# Reading a minibinder interface, one variant at a time

An acidic protein surface with scattered nonpolar patches poses a chemical problem: a binder must cover the patches without stranding nearby carboxylates away from water. The site considered here is such a surface, on molybdopterin-guanine dinucleotide biosynthesis protein A from Halobacteria.

Target sequence: MTGEDPPSYDTEELSDTLETDPRADPDVVGVVLAGGTSSRFGEANKLLADVDGESLVRHATRTLLRADLSAVVVVVGYEAESVRAVLSDLDVRVVTNPDYEDGLSTTVTTGLRAVGSADAVVFLPGDMPSVDPTTVEHLIDAYRAGVGTAIAAAYDGHRGNPVLFDRTHFDALRAVEGDVGGRPVFVASDDSALIDVPDPGVLMDIDTLEDLQ

The starting binder has 67 residues and three helices: RVPKSWREARENRTPEQVVENYRKPFLRALEAFLEAARNGGRKEFEKEGRVLIFAGSLLRRAIRELQ

Co-folded model of the target and the binder:
Amino acid sequence: MTGEDPPSYDTEELSDTLETDPRADPDVVGVVLAGGTSSRFGEANKLLADVDGESLVRHATRTLLRADLSAVVVVVGYEAESVRAVLSDLDVRVVTNPDYEDGLSTTVTTGLRAVGSADAVVFLPGDMPSVDPTTVEHLIDAYRAGVGTAIAAAYDGHRGNPVLFDRTHFDALRAVEGDVGGRPVFVASDDSALIDVPDPGVLMDIDTLEDLQ
Amino acid sequence: RVPKSWREARENRTPEQVVENYRKPFLRALEAFLEAARNGGRKEFEKEGRVLIFAGSLLRRAIRELQ
């Protein structure tokens, strides 16, 4: 508790740290988690609900397609053929999770099977239509800079989506059971980080018809 | 503030608002780093330092794009 001067930061020093990214050209695959049901969205499938002329799942999928990802996988489950149909013109790989009733963990595991030997995965729930592609790019940039191996977007200090995982977490992600996704793996890791971004969409999932206003 | 609806989340922002939206995360990262320096372990301190440097790079980019 001294009156010492605060540390000063040299712009060159900060730039040099970020430029020594050990993951200069990582193979990062995006995965849309679109396997779940819509129990609180009335009788309709919320992933097929229209916002600004496109379904929720298309908005989420296009967010990943607009980012610097090597591929985009969409994992479908509940009403898989209807969800697949609204994605048919997009440059994505659609895979079906037949075990979607066993919980979100099965949708995550299905997605991991499809990403193969990728260096990292970015998960985005299909019911989050408002995430900015710039947010996805910020997670990739943080990963390249060595910020962490599990990186989640946040807004105003609140953890949200998407979340990036380095392949070192894939076995732990496969071990998760029930109606949970990657959150237990993120929380348990001592190499996880939040990146606070100027994108409130990272907190905006659509769960009811009122959320659409 | 966290938007309450889809339409509110999509509102346009001025260049000055964009910079301010990167300034807040930077200040939050600085606060977390200083807290880790006072009360955190070595791993927490180093992690928060990496986050702070990255947040600074985003803020610097936003300021340069403002002109």
């Amino acid at each position: 508790m001294t009156g010492e001067d605060p540390p000063s930061y040299d712009t060159e020093e900060l730039s040099d740290t970020l430029e020594t990214d050990p993951r200069a050209d990582p193979d990062v695959v995006g995965v849309v988690l679109a396997g779940g049901t819509s129990s609180r969205f009335g009788e309709a499938n919320k992933l097929l609900a229209d916002v600004d002329g496109e379904s929720l799942v298309r908005h989420a999928t296009r967010t990943l397609l607009r980012a610097d990802l090597s591929a985009v996988v969409v994992v479908v489950g509940y009403e898989a053929e209807s969800v697949r149909a609204v994605l048919s013109d997009l440059d994505v790989r659609v895979v079906t999770n037949p075990d979607y009733e066993d919980g979100l963990s099965t949708t995550v595991t299905t997605g991991l099977r499809a990403v193969g030997s990728a260096d990292a995965v970015v998960f985005l729930p299909g019911d989050m239509p408002s995430v900015d592609p710039t947010t996805v790019e910020h997670l990739i940039d943080a990963y390249r800079a060595g910020v962490g191996t599990a990186i989640a977007a946040a807004y105003d200090g609140h953890r949200g989506n998407p979340v990036l995982f380095d392949r070192t977490h894939f076995d732990a992600l496969r071990a998760v059971e029930g109606d949970v996704g990657g959150r237990p793996v993120f929380v348990a890791s001592d190499d996880s980080a939040l990146i606070d971004v100027p994108d409130p969409g990272v907190l905006m999932d659509i769960d009811t018809l009122e959320d659409l206003q | 503030r966290v938007p309450k609806s889809w339409r509110e989340a999509r509102e346009n922002r001025t260049p000055e608002q964009v910079v301010e939206n990167y300034r807040k995360p930077f200040l939050r990262a600085l606060e977390a780093f200083l807290e880790a320096a006072r009360n955190g372990g070595r791993k927490e301190f180093e992690k928060e330092g990496r986050v702070l440097i990255f947040a600074g790079s985003l803020l610097r980019r936003a300021i340069r794009e403002l002109q």

All structures and binding changes described here are computational predictions, not experimental observations. Each variant is built on and compared with the template, meaning the best design so far. Mutations are always in the binder, and target residues are labelled as such.

## 1. R60L

R60, in helix 3, only grazes target T11. Introducing R60L leaves predicted affinity about unchanged, and the template stays. Leucine finds no lasting partner, suggesting that this position contributes little.

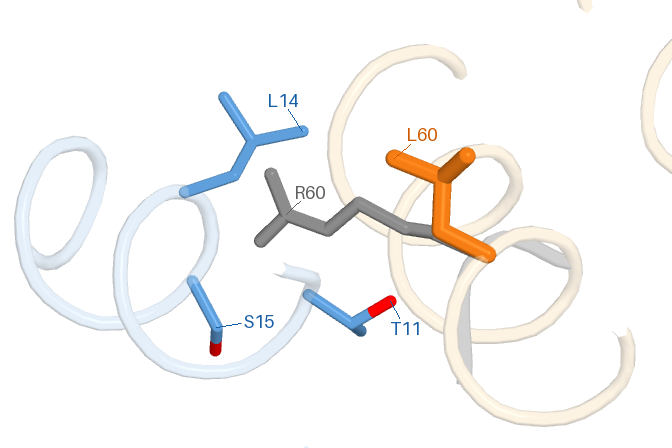
R60L near target T11, L14 and S15, with the old side chain gray, the new one orange and target residues blue. Only one of the repeated predictions is pictured each time, with dashes for its possible hydrogen bonds; some don't hold up in repeat predictions, and the text doesn't count them.

## 2. W6E and P25V

W6, in helix 1, lies against target V51, D52, H59, P129 and S130, hydrogen-bonding to D52. P25, in helix 2, touches target D196. Together the mutations favor predicted binding, and both enter the template.

The binder shifts, leaving E6 just brushing target P200, while V25 meets target D196 and V197. Valine may suit the helix better than proline, and losing the bulky indole may let the binder settle differently, but their effects cannot be separated.

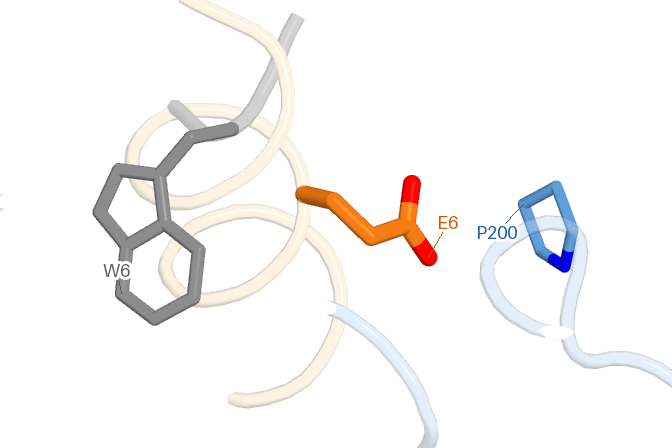
W6E near target P200, with the old binder overlaid on the new pose.

## 3. A37L and F54T

A37, in helix 2, has no stable target contact. F54, in helix 3, nestles among target H138, D141, A142, V147 and I195. Our model suggests that the pair severely hinders recognition, so neither is kept. No reliable bound arrangement emerges. Threonine is plausibly too small and polar to replace the ring, although A37L may contribute.

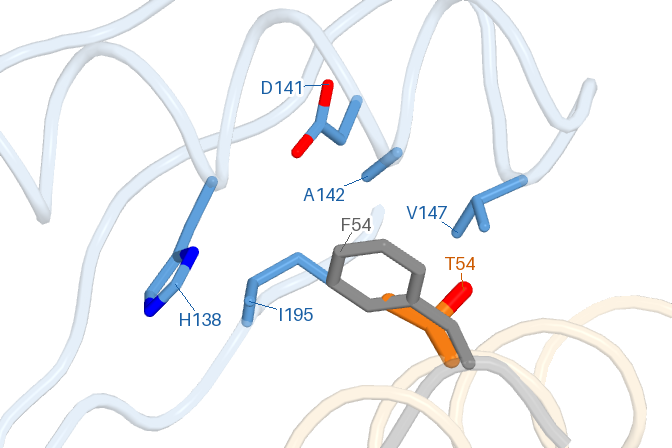
F54T overlaid on the earlier pose, with target H138, D141, A142, V147 and I195.

## 4. R1L and R28K

The terminal R1 has no regular partner, while R28, in helix 2, forms salt bridges with target D156 and D196. Introducing both mutations leaves expected affinity much the same, and the template stands. L1 remains free. K28 touches both aspartates but bridges only to target D156, which may be enough.

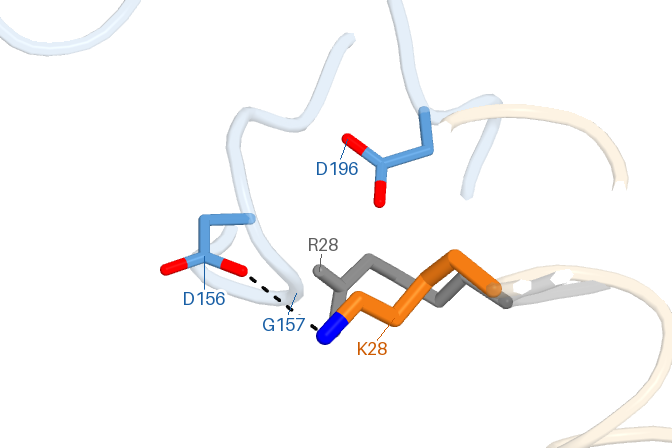
R28K beside target D156, G157 and D196.

## 5. R1Y and V25H

R1 is unengaged, and V25 rests on target D196 and V197. These mutations strongly disfavor modelled binding and are dropped.

Y1 makes no lasting contact. H25 touches target I195 and hydrogen-bonds to the side chain and backbone of target D196, but the binder moves and its V51 leaves target I195. The new hydrogen bonds may not repay the disturbed nonpolar packing.

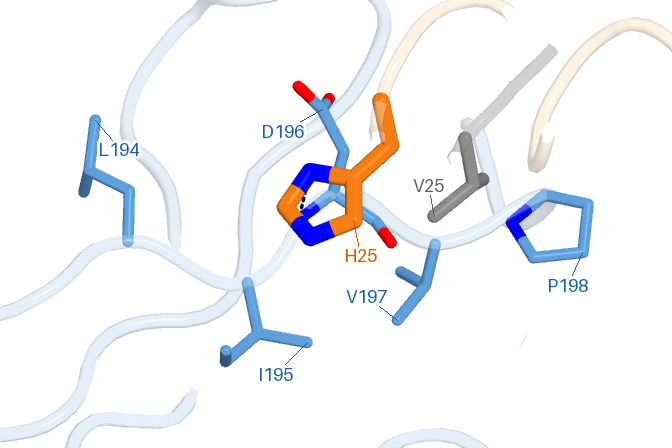
V25H beside target L194 through P198.

## 6. A37H and V51Q

A37 lies off the interface, whereas binder V51, in helix 3, contacts target I195. Our model suggests that this combination greatly hinders recognition, and it is discarded. The complex cannot be placed with confidence. A polar amide against isoleucine is a plausible cause, though it is not tested alone.

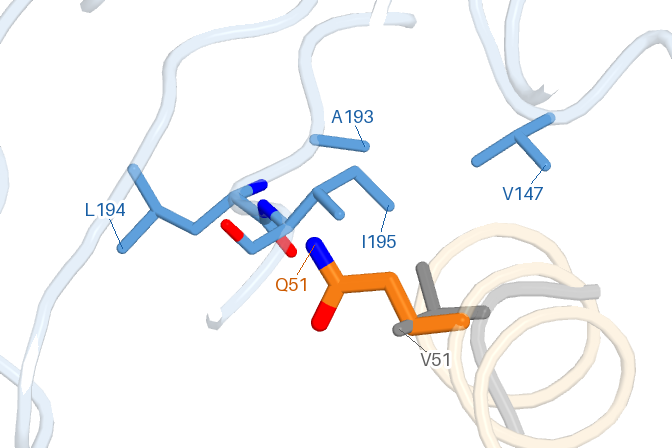
V51Q overlaid on the earlier pose, with target V147, A193, L194 and I195.

## 7. K43H and F54R

In helix 3, K43 skims target D190, and F54 covers the patch around target A142, V147 and I195. Introducing the pair sharply decreases predicted affinity, so the template stays. There is no dependable structure to inspect, but burying arginine's charge in that largely nonpolar patch would probably be costly. K43H may also matter.

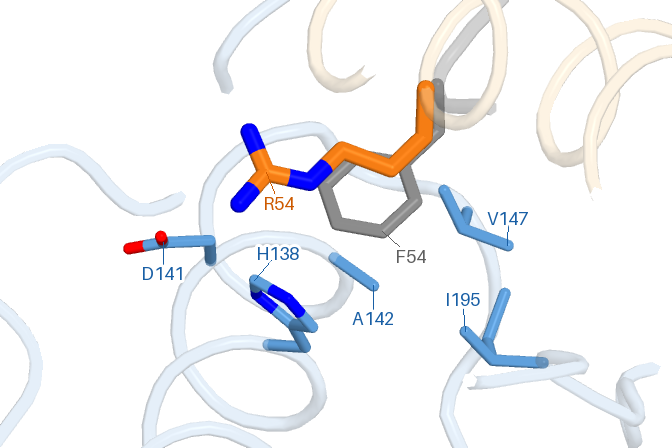
F54R overlaid on the earlier pose, with target H138, D141, A142, V147 and I195.

## 8. R1M and E6W

R1 is free, and E6 lightly touches target P200. The two mutations strongly disfavor computed binding and are not retained.

M1 grazes target Y155 and D156. The binder shifts as W6 returns to target V51, H59, P129 and S130. Together with variant 2, this suggests that tryptophan imposes a less favorable orientation despite its extensive contacts, although neither variant isolates it.

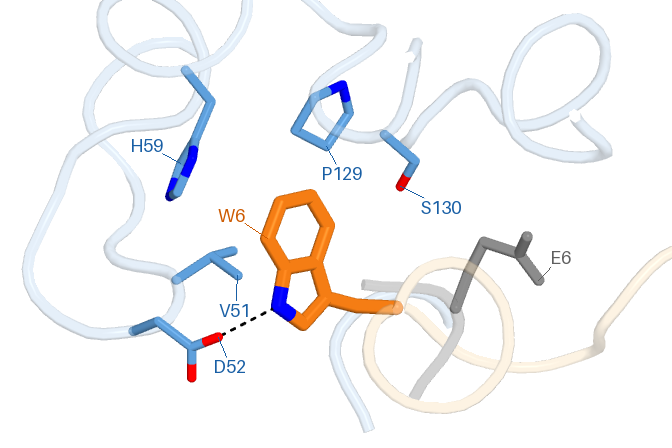
E6W with target V51, D52, H59, P129 and S130, the old binder overlaid on the new pose.

## 9. R28K and K47I

R28 pairs with target D156 and D196. K47, in helix 3, hydrogen-bonds to the backbone of target S192 and touches target A193. Our model suggests that these mutations badly hinder recognition, and both are set aside.

No trustworthy pose results. Because R28K is tolerated in variant 4, suspicion falls on isoleucine, whose side chain cannot donate a hydrogen bond.

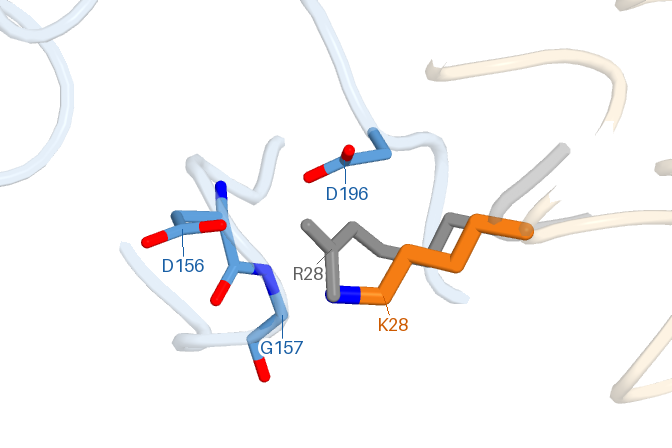
R28K overlaid on the earlier pose, with target D156, G157 and D196.

## 10. E46I

E46, in helix 3, has no persistent target contact. Introducing E46I leaves modelled affinity essentially unchanged, and it is not adopted. Isoleucine brushes target T17 and L18. Binder R42 gains a salt bridge to target E13 while binder R50 loses its hydrogen bond to target V147, possibly an even trade.

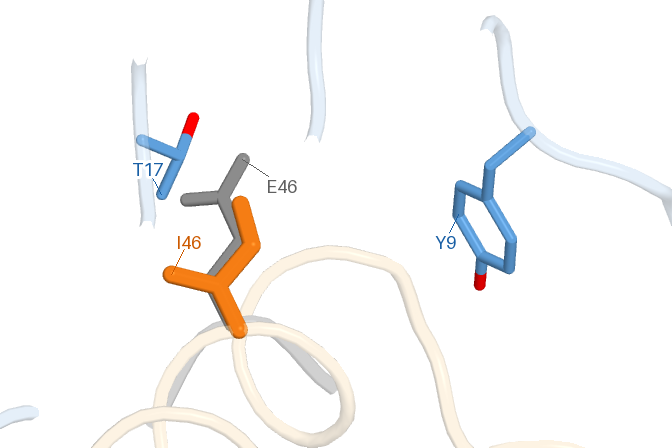
E46I near target Y9 and T17.

## 11. R7L

R7, in helix 1, forms a salt bridge with target D52. R7L favors predicted binding and joins the template.

The binder repositions, placing L7 against target S130 and M204, while binder R1 gains salt bridges to target D205 and D211. Leucine suits methionine's nonpolar side chain, and this packing, with the newly engaged terminus, probably outweighs the lost ion pair.

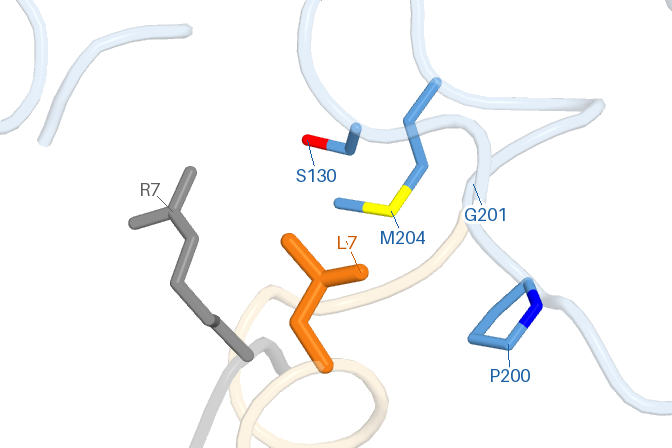
R7L with target S130, P200, G201 and M204, the old binder overlaid on the new pose.

## 12. L66A

L66, near the end of helix 3, does not engage the target. Our model suggests that L66A has little effect on recognition, so the template is unchanged. Alanine is equally uninvolved, as expected away from the interface.

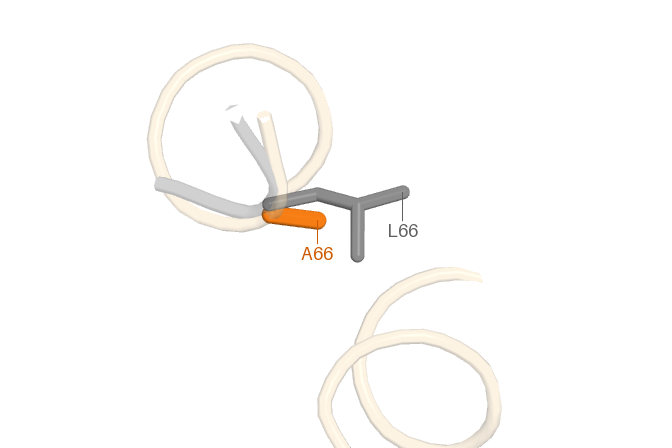
L66A, with no target residue close enough to draw.

## 13. N21F and F45W

N21, in helix 2, sits against target P198, while F45, in helix 3, lacks a steady target partner. Introducing both mutations greatly decreases computed affinity, and neither is kept. No convincing complex forms, so contacts cannot explain the loss. The larger rings might crowd the interface or the binder's own fold.

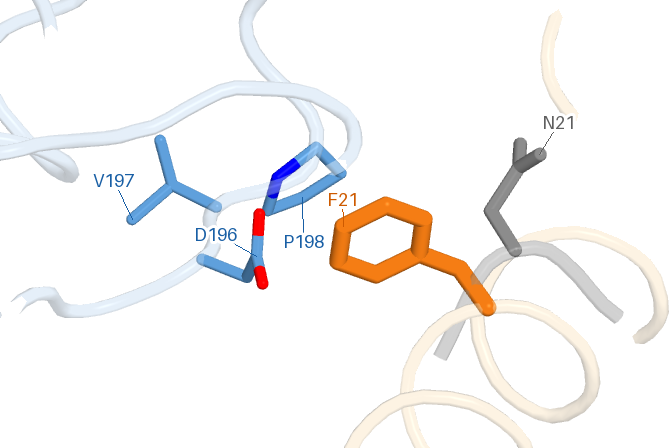
N21F near target D196, V197 and P198.

## 14. R10Y and L66A

R10, in helix 1, hydrogen-bonds to the backbone of target S130, bridges to target D199 and touches target P200. L66 is unengaged. The pair favors modelled binding, and both are carried forward.

Y10 hydrogen-bonds to target D132 and lies along target P198, D199 and P200, while binder R13 gains a salt bridge to target D132. A66 remains free and is neutral alone, so R10Y likely supplies the gain. Its ring can cover prolines while its hydroxyl satisfies a carboxylate.

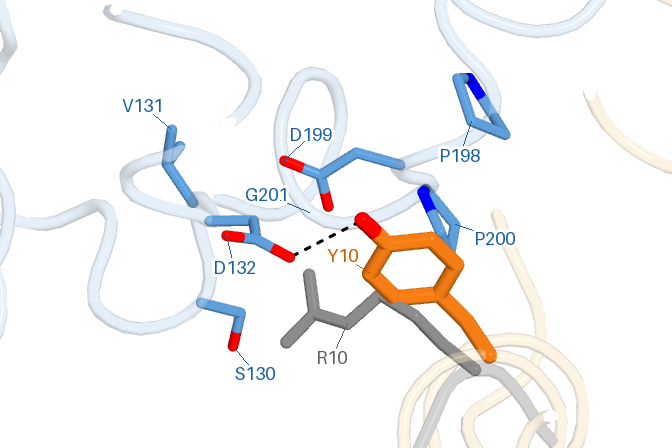
R10Y with target S130 through D132 and P198 through G201.

## 15. V25Y and R50E

V25 contacts target D196, V197 and P198. R50, in helix 3, hydrogen-bonds to the backbone of target G146 and V147 and pairs with target D191. Our model suggests that the mutations severely hinder recognition, and the template stays.

The binder's placement becomes uncertain. Either change could be responsible: tyrosine may overfill valine's space, and glutamate would face an aspartate and backbone carbonyls.

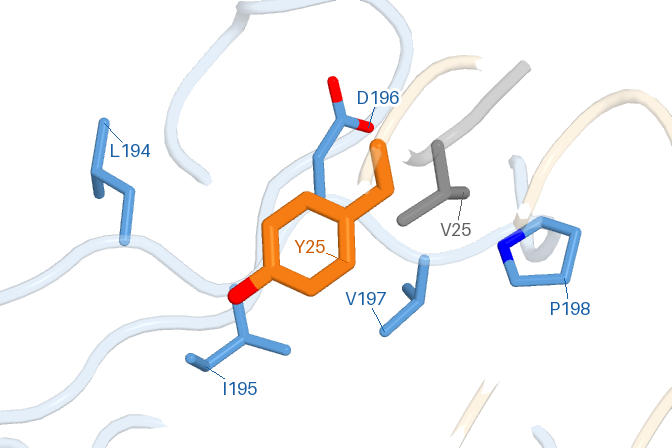
V25Y beside target L194 through P198.

## 16. R28M and K47Q

R28 bridges target D156 and D196, and K47 bonds to the backbone of target S192. Introducing these mutations leaves predicted affinity roughly level, and the template is retained.

M28 still lies against both aspartates. Q47 preserves the backbone bond and adds hydrogen bonds to target V147 and D191, as binder R50 loses its polar links to them. Packing and hydrogen bonding may therefore matter more than charge at the mutated positions.

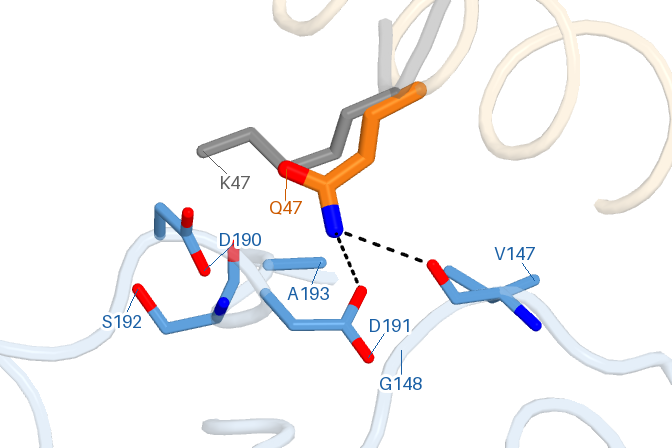
K47Q with target V147, G148 and D190 through A193.

## 17. F54V

F54 spans target H138, D141, A142, V147 and I195. F54V disfavors computed binding and is dropped. Valine only skims target D141, A142, A145 and V147. Nonpolar character alone thus seems insufficient, and the patch probably needs the ring's reach.

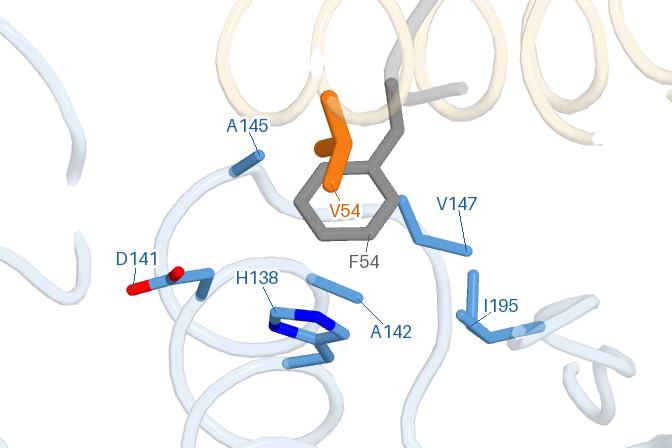
F54V with target H138, D141, A142, A145, V147 and I195.

## 18. K4S and Y10R

K4, in helix 1, hydrogen-bonds to the backbone of target Q213, and Y10 engages target D132 and P198 through P200. Our model suggests that the pair hinders recognition, so neither is kept.

S4 has no stable partner. R10 recovers its links to target S130 and D199, but binder R13 loses its salt bridge to target D132. This fits a preference for tyrosine, although K4S may share the blame.

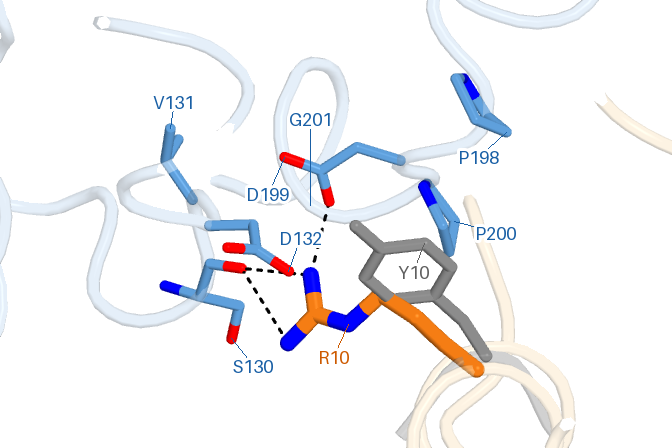
Y10R with target S130 through D132 and P198 through G201.

## The overall best design

Variant 14 carries W6E, R7L, R10Y, P25V and L66A, and is predicted to bind far better than the start, with a confidently modelled interface.

Its sequence: RVPKSELEAYENRTPEQVVENYRKVFLRALEAFLEAARNGGRKEFEKEGRVLIFAGSLLRRAIREAQ

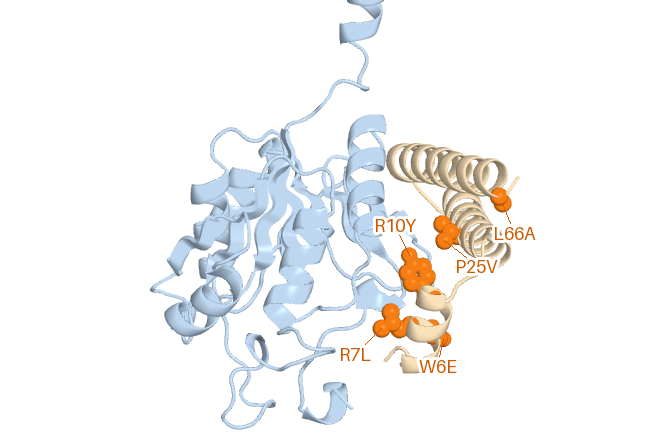
The final complex, with the target pale blue, the binder pale orange and side chains that differ from the start as orange spheres.

## What this target wants

The predictions favor well-fitted nonpolar contacts bordered by hydrogen-bond donors. The clearest evidence supports binder F54 on the patch around target A142, V147 and I195, binder L7 against target M204, and binder Y10 between target D132 and the nearby prolines.

Paired mutations more tentatively support compact nonpolar residues at binder positions 25 and 51, a donor such as lysine or glutamine at 47, and arginine at 50. Position 28 appears to accept long side chains with or without charge, while 46, 60 and 66 tolerate the changes tried.

The predictions argue against shrinking F54 and, less directly, against charge at 54, tryptophan at 6, rings at 21 or 25, a polar residue at 51, isoleucine at 47 and an acid at 50.